Engineer: What is the target?

Analyst: An XRE-family transcriptional regulator from Syntrophothermus, possibly just one domain of it. The site spans short helices and adjoining loops, mixing hydrophobic and charged side chains.

Engineer: The target sequence is: MQLDLKALGRRIREQRQKLGLSRSQLAEIIGVSDYYVGQLERGERVMSLAVFMRFVFCLRVSPDYLLTGAQNDNILSVGDPGHTHYFASSKPDPELTELLARCSSQELELIKEIVKLLLAYTSAQSLR

The starting antibody Fv is: VH: EVQLVESGGGLVQPKGSLKLSCAASGFTFSEYLMNWVRQAPGKGLEWVARILGLDSDSATYYADSVKDRFTISRDDSQSMLYLQMNNLKTEDTAMYYCVRTLLLFSPNYFASYFDYWGQGTLVTVSA VL: DIQMTQSTSSLSASLGDRVTISCRASQDISNKLNWYQQKPDGTVKVLIYYTSNLQSGVPSRFSGSGSGTDYSLTISNLEQEDIATYFCQQLSLKSATFGGGTKLEIK

A model of the two together, with the target as the first chain:
């Protein structure tokens, strides 16, 4: 699978605009030039992992979404707890995030099903 | 264990040149924005220059007082920061500090600050 | 260009005192204000970042507050090791501006 830099750039631009940030404001937060942000948004440059993670933290979207466009379910993905009124209201544990990043897609599907069962069970317990 | 060690200061005449060095260790140098800050004798701190990372083609920014005379540069392979100072003036007499910028991403805010400072190297510009 | 003003250049206080150092920005800086300590030997370290967040390893007797254009650093229960000059700072991608400094001496 090849990384689609134009799609990545479009997703960065969309998320920046959703937050009401100019390119200059985003550049300020990320610690890069606004010229470089423009290049990234047009798919003209590749970023280092360190810079990529700054975008993840700043834009509060999952690495998977930025890289592939895949919408994560709320249970196992890094999300924006302040923006969303969905199920993921808190920041995931860093150790858990690291462990999940090592999982195959088959392993992640199993983990998601286990977590769904746990949430359903604990929710049923709280109604009693 | 982060260390920033400046060198290359000394006595120089007006209109002369001098190149300062800063050896960085204990961190991944290429990932950080770097700065020079100076302090004239008996005076406050003055930011001099900043250099960004390679992703931004190591873009540079300068205080107006040193623009076109000073050049900040970096060698990420050797973890070195430099300041080339040309056409020196007596008002450039100062202790020069090598300074690292930390970018902090918190759920509620984004911050940047100078988290590590070197001990400084003295530059004296005197006839 | 943003100007940072520390109206008090020198301050003298006794051990155990509470002291407050003020810093004023020429415009709203949205809490993006840092405080640094410079010891008499010239060494500099960060004390507080983003108005009120204490750097790891800094004693809890240091605190910061403020908003908009007006900020302050408070040192409670002053100790001998607090003899230093204190600088506020605004930092942006393309520049940085320090206040003029407030030298703290202990009687």
């Amino acid at each position: 699978m090849q990384l689609d830099l134009k799609a990545l750039g479009r997703r960065i631009r969309e998320q920046r605009q959703k937050l009401g940030l100019s390119r200059s404001q985003l550049a300020e937060i990320i610690g890069v030039s606004d010229y470089y942000v423009g290049q990234l948004e047009r798919g003209e440059r590749v970023m280092s992992l360190a810079v990529f993670m700054r975008f993840v933290f700043c834009l509060r979207v999952s690495p998977d979404y930025l890289l592939t466009g895949a919408q994560n379910d709320n249970i196992l993905s890094v999300g924006d707890p302040g923006h969303t009124h969905y199920f993921a209201s808190s920041k995931p544990d860093p150790e858990l995030t690291e462990l999940l990043a090592r999982c195959s897609s088959q392993e992640l599907e199993l983990i998601k099903e286990i977590v769904k069962l746990l949430l359903a069970y604990t929710s049923a317990q709280s109604l009693r | 264990e982060v260390q920033l060690v400046e060198s290359g200061g000394g006595l120089v005449q007006p209109k002369g040149s001098l190149k300062l060095s800063c050896a960085a260790s204990g961190f991944t140098f290429s990932e950080y924005l770097m700065n020079w800050v100076r302090q004239a004798p008996g005076k406050g701190l003055e930011w001099v220059a900043r250099i960004l990372g390679l992703d931004s083609d190591s873009a540079t920014y300068y205080a107006d007082s040193v623009k076109d005379r000073f050049t900040i540069s970096r060698d990420d392979s050797q973890s070195m920061l430099y300041l080339q100072m040309n056409n020196l003036k007596t008002e450039d007499t100062a202790m020069y500090y090598c300074v690292r910028t930390l970018l902090l991403f918190s759920p509620n805010y984004f911050a940047s600050y100078f988290d590590y400072w070197g001990q400084g190297t003295l530059v004296t510009v005197s006839a | 260009d943003i100007q940072m003003t520390q109206s008090t250049s020198s301050l003298s206080a006794s051990l155990g005192d509470r002291v407050t150092i003020s810093c004023r920005a020429s415009q709203d800086i949205s809490n993006k204000l840092n405080w640094y300590q410079q010891k008499p030997d010239g060494t500099v370290k960060v004390l507080i970042y983003y108005t009120s967040n204490l750097q790891s390893g800094v004693p809890s007797r240091f605190s910061g507050s403020g908003s908009g254009t007006d900020y302050s650093l408070t040192i409670s229960n002053l100790e001998q090791e607090d003899i230093a000059t204190y600088f506020c700072q605004q930092l942006s991608l393309k520049s940085a501006t320090f206040g003029g400094g407030t030298k703290l001496e202990i009687k």

Analyst: Numbering is sequential along each chain. HC and LC mark the antibody's heavy and light chains, and unmarked residues belong to the target. All structures and outcomes here come from prediction, so real binding may differ.

Engineer: The first candidate has glutamate in place of HC Asp55, which hydrogen-bonds to Tyr36, Arg45 and Ser48, and arginine in place of HC Ser112, which has no steady contact. Is binding affected?

Analyst: It seems so: predicted binding weakens. HC Arg112 forms a salt bridge with Glu28, but HC Glu55 loses the Tyr36 hydrogen bond. The longer acid may fit this loop poorly, though neither mutation is tested alone.

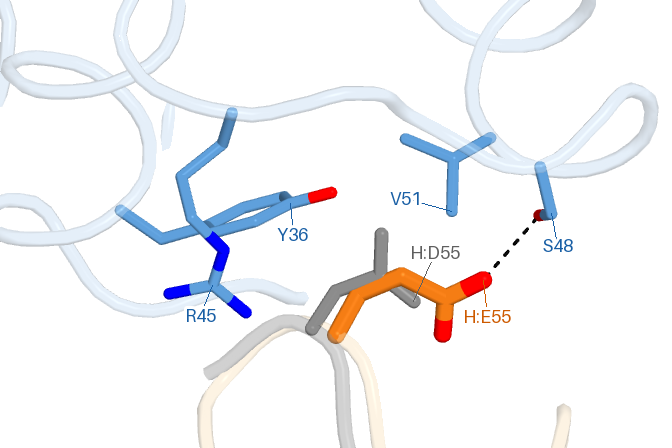
Glutamate (orange) in place of HC Asp55 (gray), with the target's Tyr36, Arg45, Ser48 and Val51 in blue. Only one of the repeated predictions is pictured each time, with dashes for its possible hydrogen bonds; the text goes by what most predictions agree on, which may be fewer bonds.

Engineer: Take tryptophan in place of HC Ser56 and glutamine in place of HC Pro107. The old residues hydrogen-bond to the Ser33 backbone and Arg60, respectively. Gain, loss or neutral?

Analyst: A large predicted loss, with no reliable bound structure. Tryptophan may be too bulky, or losing proline may loosen CDR-H3.

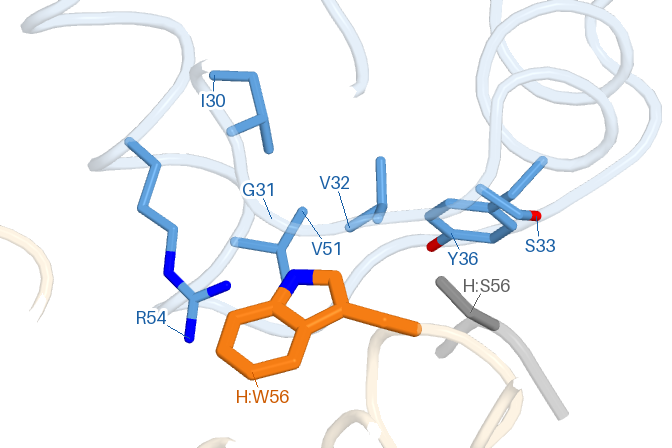
Tryptophan in place of HC Ser56, near Val32, Ser33 and Tyr36.

Engineer: Does arginine in place of LC Lys32, which makes no lasting contact, weaken or strengthen the grip?

Analyst: Neither, the predicted grip is essentially unchanged. Arginine pairs with Glu28 and reaches Ser126 and Leu127, but such contacts may be too exposed to add much.

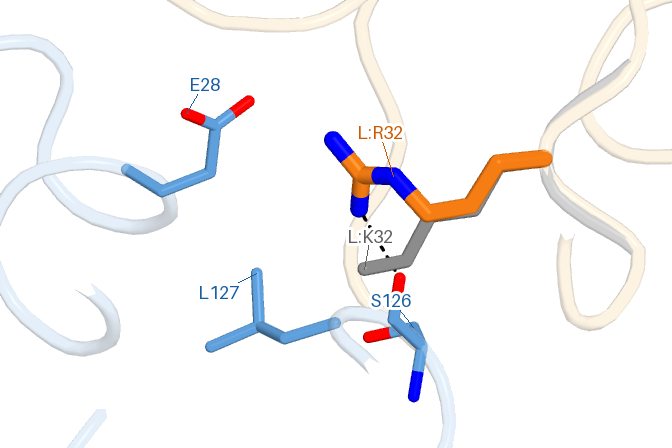
Arginine in place of LC Lys32, with Glu28, Ser126 and Leu127.

Engineer: Consider glycine in place of HC Leu54, which grazes Arg45, and glutamate in place of HC Asp55, which bonds to Tyr36, Arg45 and Ser48. Is binding tighter?

Analyst: Yes, tighter in the prediction, and this pair becomes the working design. HC Glu55 only rests against Ser48, while HC Ser56 settles against Val32 and Tyr36, and HC Asp57 trades its Arg45 salt bridge for a Ser33 hydrogen bond. Glycine's flexibility may let CDR-H2 accommodate the longer acid.

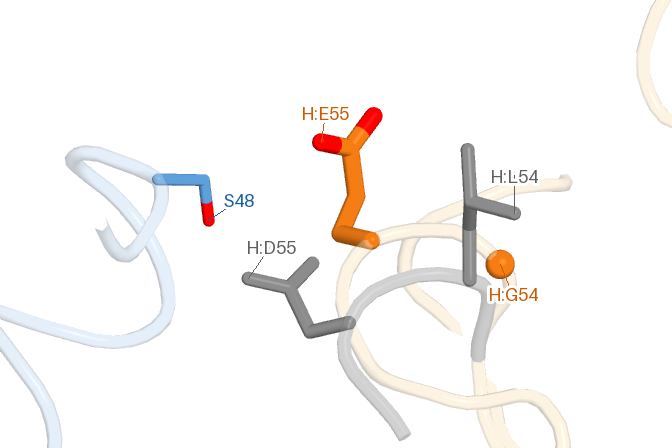
Glycine in place of HC Leu54 and glutamate in place of HC Asp55, with Ser48.

Engineer: Now phenylalanine in place of both HC Asn108, which has no steady partner, and LC Leu93, which lies against Glu28 and Gly31. Does that undermine the working design?

Analyst: Yes, severely, in the model. LC Phe93 keeps those contacts and adds Val32, HC Phe108 brushes Thr122, and CDR-H2 contacts rearrange. These changes don't explain so large a drop.

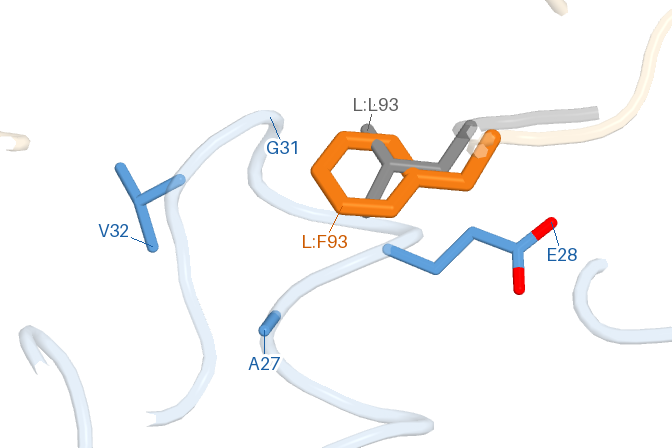
Phenylalanine in place of LC Leu93, with Ala27, Glu28, Gly31 and Val32.

Engineer: How is the bound state affected by threonine in place of HC Leu52, which covers Val32 and Ser33, with lysine in place of LC Ser92, which skims Glu28?

Analyst: It is predicted to be destabilised. Threonine only grazes Gly31, and lysine gains nothing firm. Lost hydrophobic cover over Val32 is a plausible cause.

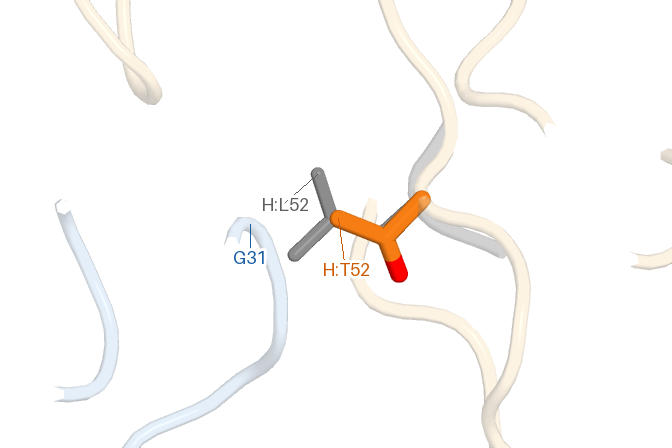
Threonine in place of HC Leu52, with Gly31.

Engineer: Take proline in place of HC Ser56, which touches Val32 and Tyr36, and arginine in place of HC Ser112, still without a partner. Does binding change?

Analyst: It appears to: predicted binding improves, and both mutations join the working design. HC Pro56 lies against Tyr36, and HC Arg112 bonds to Glu28's side chain and backbone. HC Glu55 now hydrogen-bonds to Ser33, and HC Glu31 to Ser48. Proline may brace the loop while arginine complements the acid, but their shares are unknown.

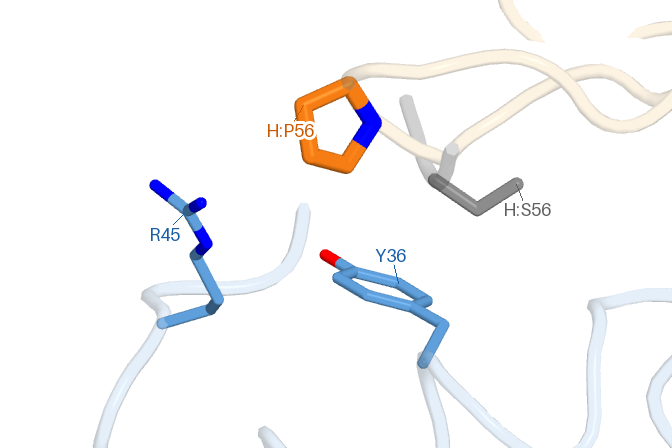
Proline in place of HC Ser56, with Tyr36 and Arg45.

Engineer: How would you label serine in place of HC Pro56, which sits on Tyr36, plus histidine in place of HC Leu103, which sits on Arg54?

Analyst: A predicted loss. The pose shifts, histidine turns to Ile29 and Ile30, and the HC Glu55 bonds to Ser33 and HC Glu31 bond to Ser48 disappear. That fits a bracing role for proline, though histidine could also be responsible.

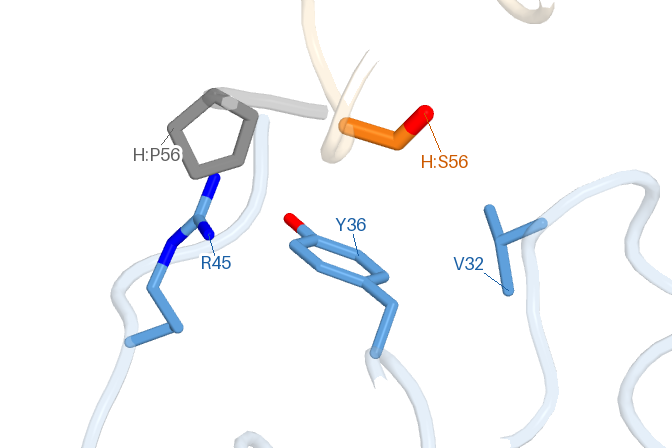
Serine in place of HC Pro56, with Val32, Tyr36 and Arg45.

Engineer: HC Glu55 touches Val32 and Tyr36 and bonds to Ser33's side chain and backbone. Does threonine in its place strengthen or weaken the grip?

Analyst: It greatly weakens the predicted grip. The packing survives, but the Ser33 bonds vanish, and HC Glu31 leaves Ser48 and Ala50. This single mutation suggests that the carboxylate anchors the loop.

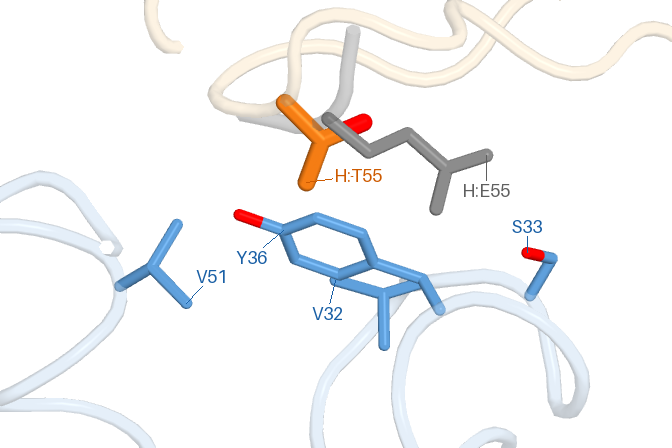
Threonine in place of HC Glu55, with Val32, Ser33, Tyr36 and Val51.

Engineer: Try phenylalanine in place of HC Glu55, Ser33's partner, and histidine in place of LC Leu93, which contacts Glu28 and Gly31. Is binding tighter?

Analyst: No, it is expected to be far weaker, and no dependable pose emerges. Phenylalanine cannot replace the carboxylate's hydrogen bonds, which may be explanation enough.

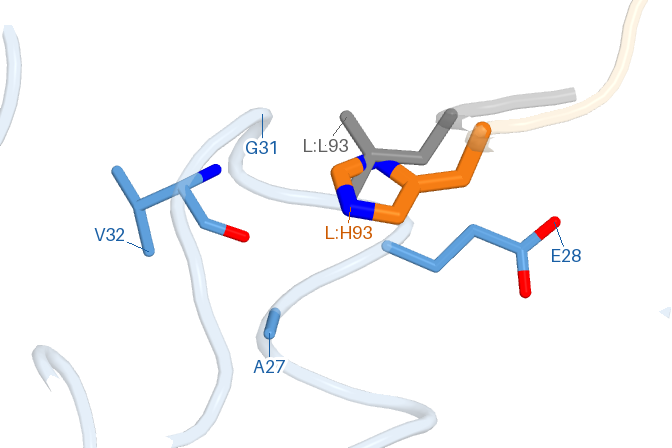
Histidine in place of LC Leu93, with Ala27, Glu28, Gly31 and Val32.

Engineer: Does methionine in place of HC Leu103, which leans on Arg54, undermine the working design?

Analyst: No, it keeps pace in the prediction, but isn't adopted. Methionine retains Arg54 and adds Gly31, so another flexible hydrophobic chain apparently serves equally well.

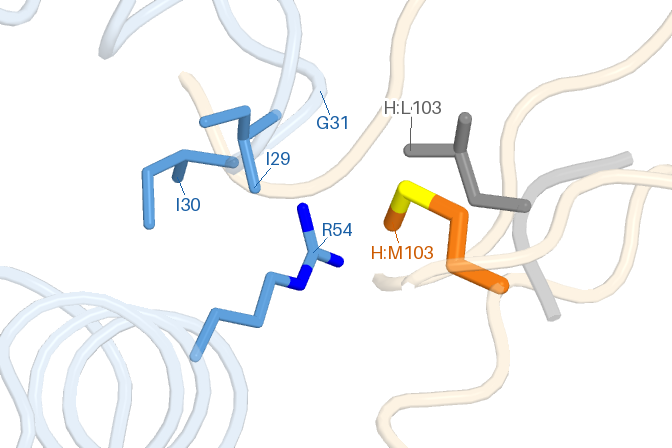
Methionine in place of HC Leu103, with Gly31 and Arg54.

Engineer: What happens to the bound state with phenylalanine in place of HC Leu52, which contacts Val32, and arginine in place of LC Ser92, which skims Glu28?

Analyst: It is strongly destabilised in the model, with no trustworthy pose. Either larger side chain might crowd the interface.

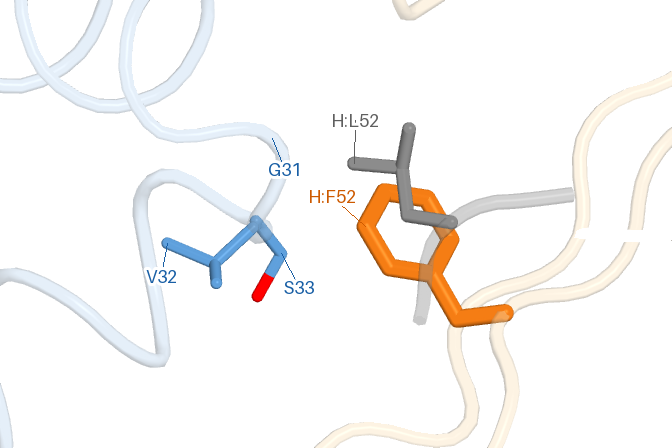
Phenylalanine in place of HC Leu52, with Gly31, Val32 and Ser33.

Engineer: LC Ser30 bonds to the Arg128 backbone. Does arginine in its place affect binding?

Analyst: Not appreciably, by prediction. Arginine bonds to Gln125 instead, and LC Lys32 loses contact with Arg128. It probably just exchanges one peripheral contact for another.

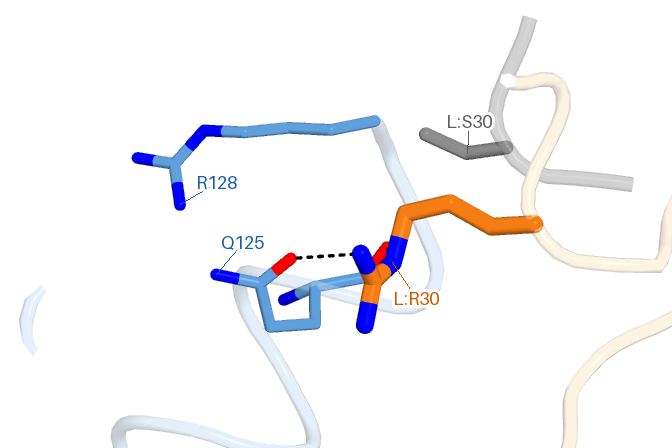
Arginine in place of LC Ser30, with Gln125 and Arg128.

Engineer: Consider aspartate in place of HC Glu55, which holds Ser33, and phenylalanine in place of HC Pro107, whose backbone bonds to Arg60. Gain, loss or neutral?

Analyst: A computed loss. Aspartate preserves glutamate's contacts, but the Arg60 bond goes and HC Phe105 leaves Ile29. That points toward a disturbed CDR-H3, without clearing aspartate.

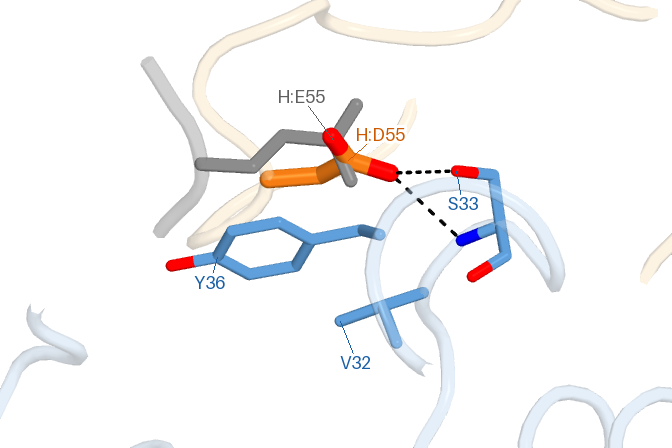
Aspartate in place of HC Glu55, with Val32, Ser33 and Tyr36.

Engineer: Next comes arginine in place of HC Gly53, which grazes Gly31, Val32 and Arg54, with glutamate in place of HC Leu103, which lies on Arg54. Stronger grip or weaker?

Analyst: Much weaker, as modelled. HC Glu103 forms a salt bridge with Arg54, but HC Arg53, bonded to the Gly31 backbone, brings a like charge close to Arg54. The pose shifts and HC Glu31 loses Ser48, Ala50 and Arg54. Repulsion and crowding may outweigh the new bonds.

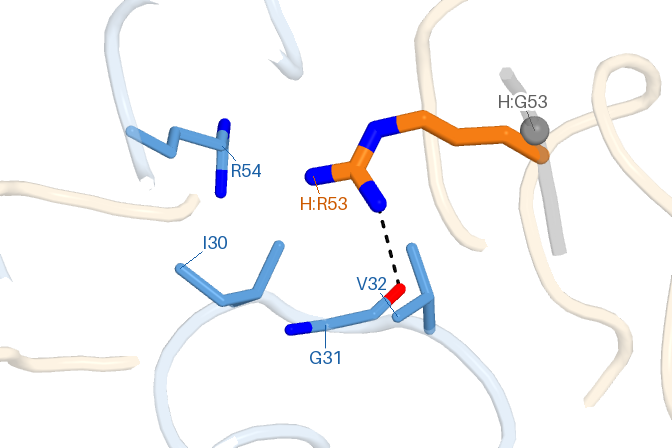
Arginine in place of HC Gly53, with Gly31, Val32 and Arg54.

Engineer: With asparagine in place of HC Leu33, which only brushes Gly31 and Arg54, does the antibody bind more tightly?

Analyst: Yes, more tightly by prediction, and the working design takes it on. Asparagine hydrogen-bonds to the Gly31 backbone, and LC Leu93 gains contact with Ala27. Glycine leaves its backbone accessible, which likely suits a small amide better than a hydrocarbon.

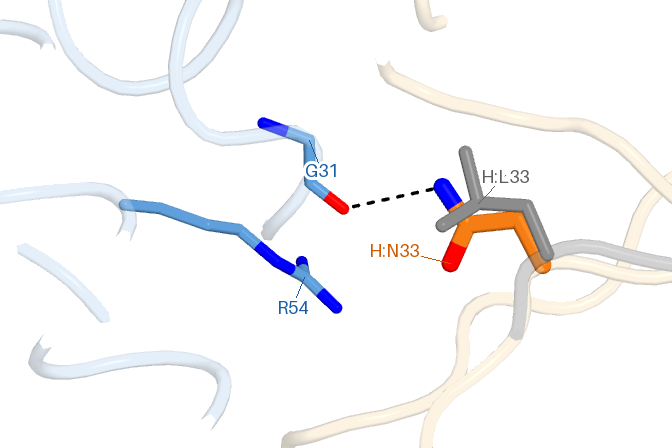
Asparagine in place of HC Leu33, with Gly31 and Arg54.

Engineer: Take glycine in place of HC Ala59, which grazes Ser33, and arginine in place of HC Pro107, Arg60's partner. Do they undermine the working design?

Analyst: Yes, predicted binding falls. The backbone bond to Arg60 survives, but glycine makes no steady contact and LC Leu93 loses Ala27. Both mutations could loosen their loops, though the contacts don't settle it.

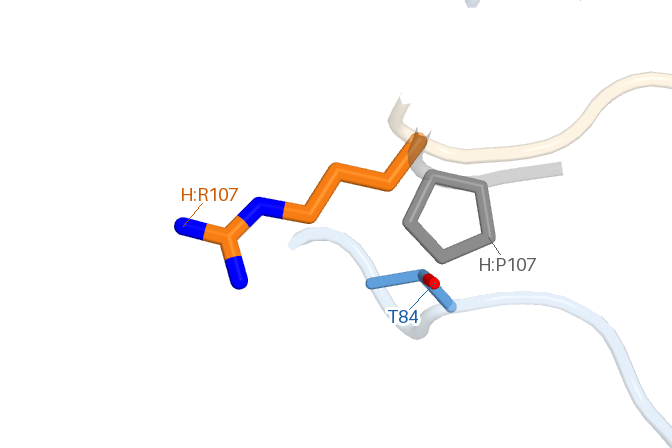
Arginine in place of HC Pro107, with Thr84.

Engineer: Which design is best overall?

Analyst: The one carrying HC Asn33, HC Gly54, HC Glu55, HC Pro56 and HC Arg112, with LC unchanged. It has a confidently modelled interface and is predicted to bind far better than the start.

Its sequence is: VH: EVQLVESGGGLVQPKGSLKLSCAASGFTFSEYNMNWVRQAPGKGLEWVARILGGEPDSATYYADSVKDRFTISRDDSQSMLYLQMNNLKTEDTAMYYCVRTLLLFSPNYFARYFDYWGQGTLVTVSA VL: DIQMTQSTSSLSASLGDRVTISCRASQDISNKLNWYQQKPDGTVKVLIYYTSNLQSGVPSRFSGSGSGTDYSLTISNLEQEDIATYFCQQLSLKSATFGGGTKLEIK

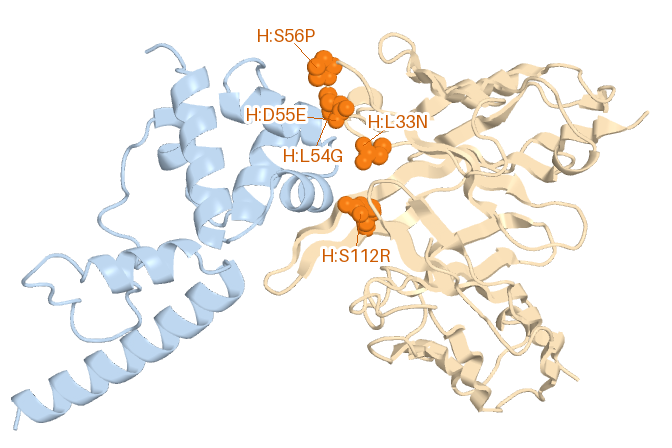
The final complex, with the target pale blue, the binder pale orange and side chains that differ from the start as orange spheres.

Engineer: What does this target want from a binder?

Analyst: The predictions favor precise polar partners along the stretch from Glu28 to Ser33: a small amide at HC 33 for the Gly31 backbone and a carboxylate at HC 55 for Ser33, both supported by single mutations. Arginine at HC 112 for Glu28, glycine at HC 54 and proline at HC 56 against Tyr36 are favored too, though only in combinations.

The modelled interface also rests on HC Glu31 at Ser48 and Arg54, HC Asp57 at Arg45, and hydrophobic packing. That means leucine at HC 52 and LC 93, leucine or methionine at HC 103, and phenylalanines at HC 105 and HC 110 over Ile29.

The predictions argue against removing the acid at HC 55. More tentatively, since these mutations come in pairs, they disfavor replacing HC Pro107, putting rings at HC 52 or LC 93 or tryptophan at HC 56, and placing positive charge beside Arg54. Extra contacts with the target's C-terminal end bring no predicted benefit.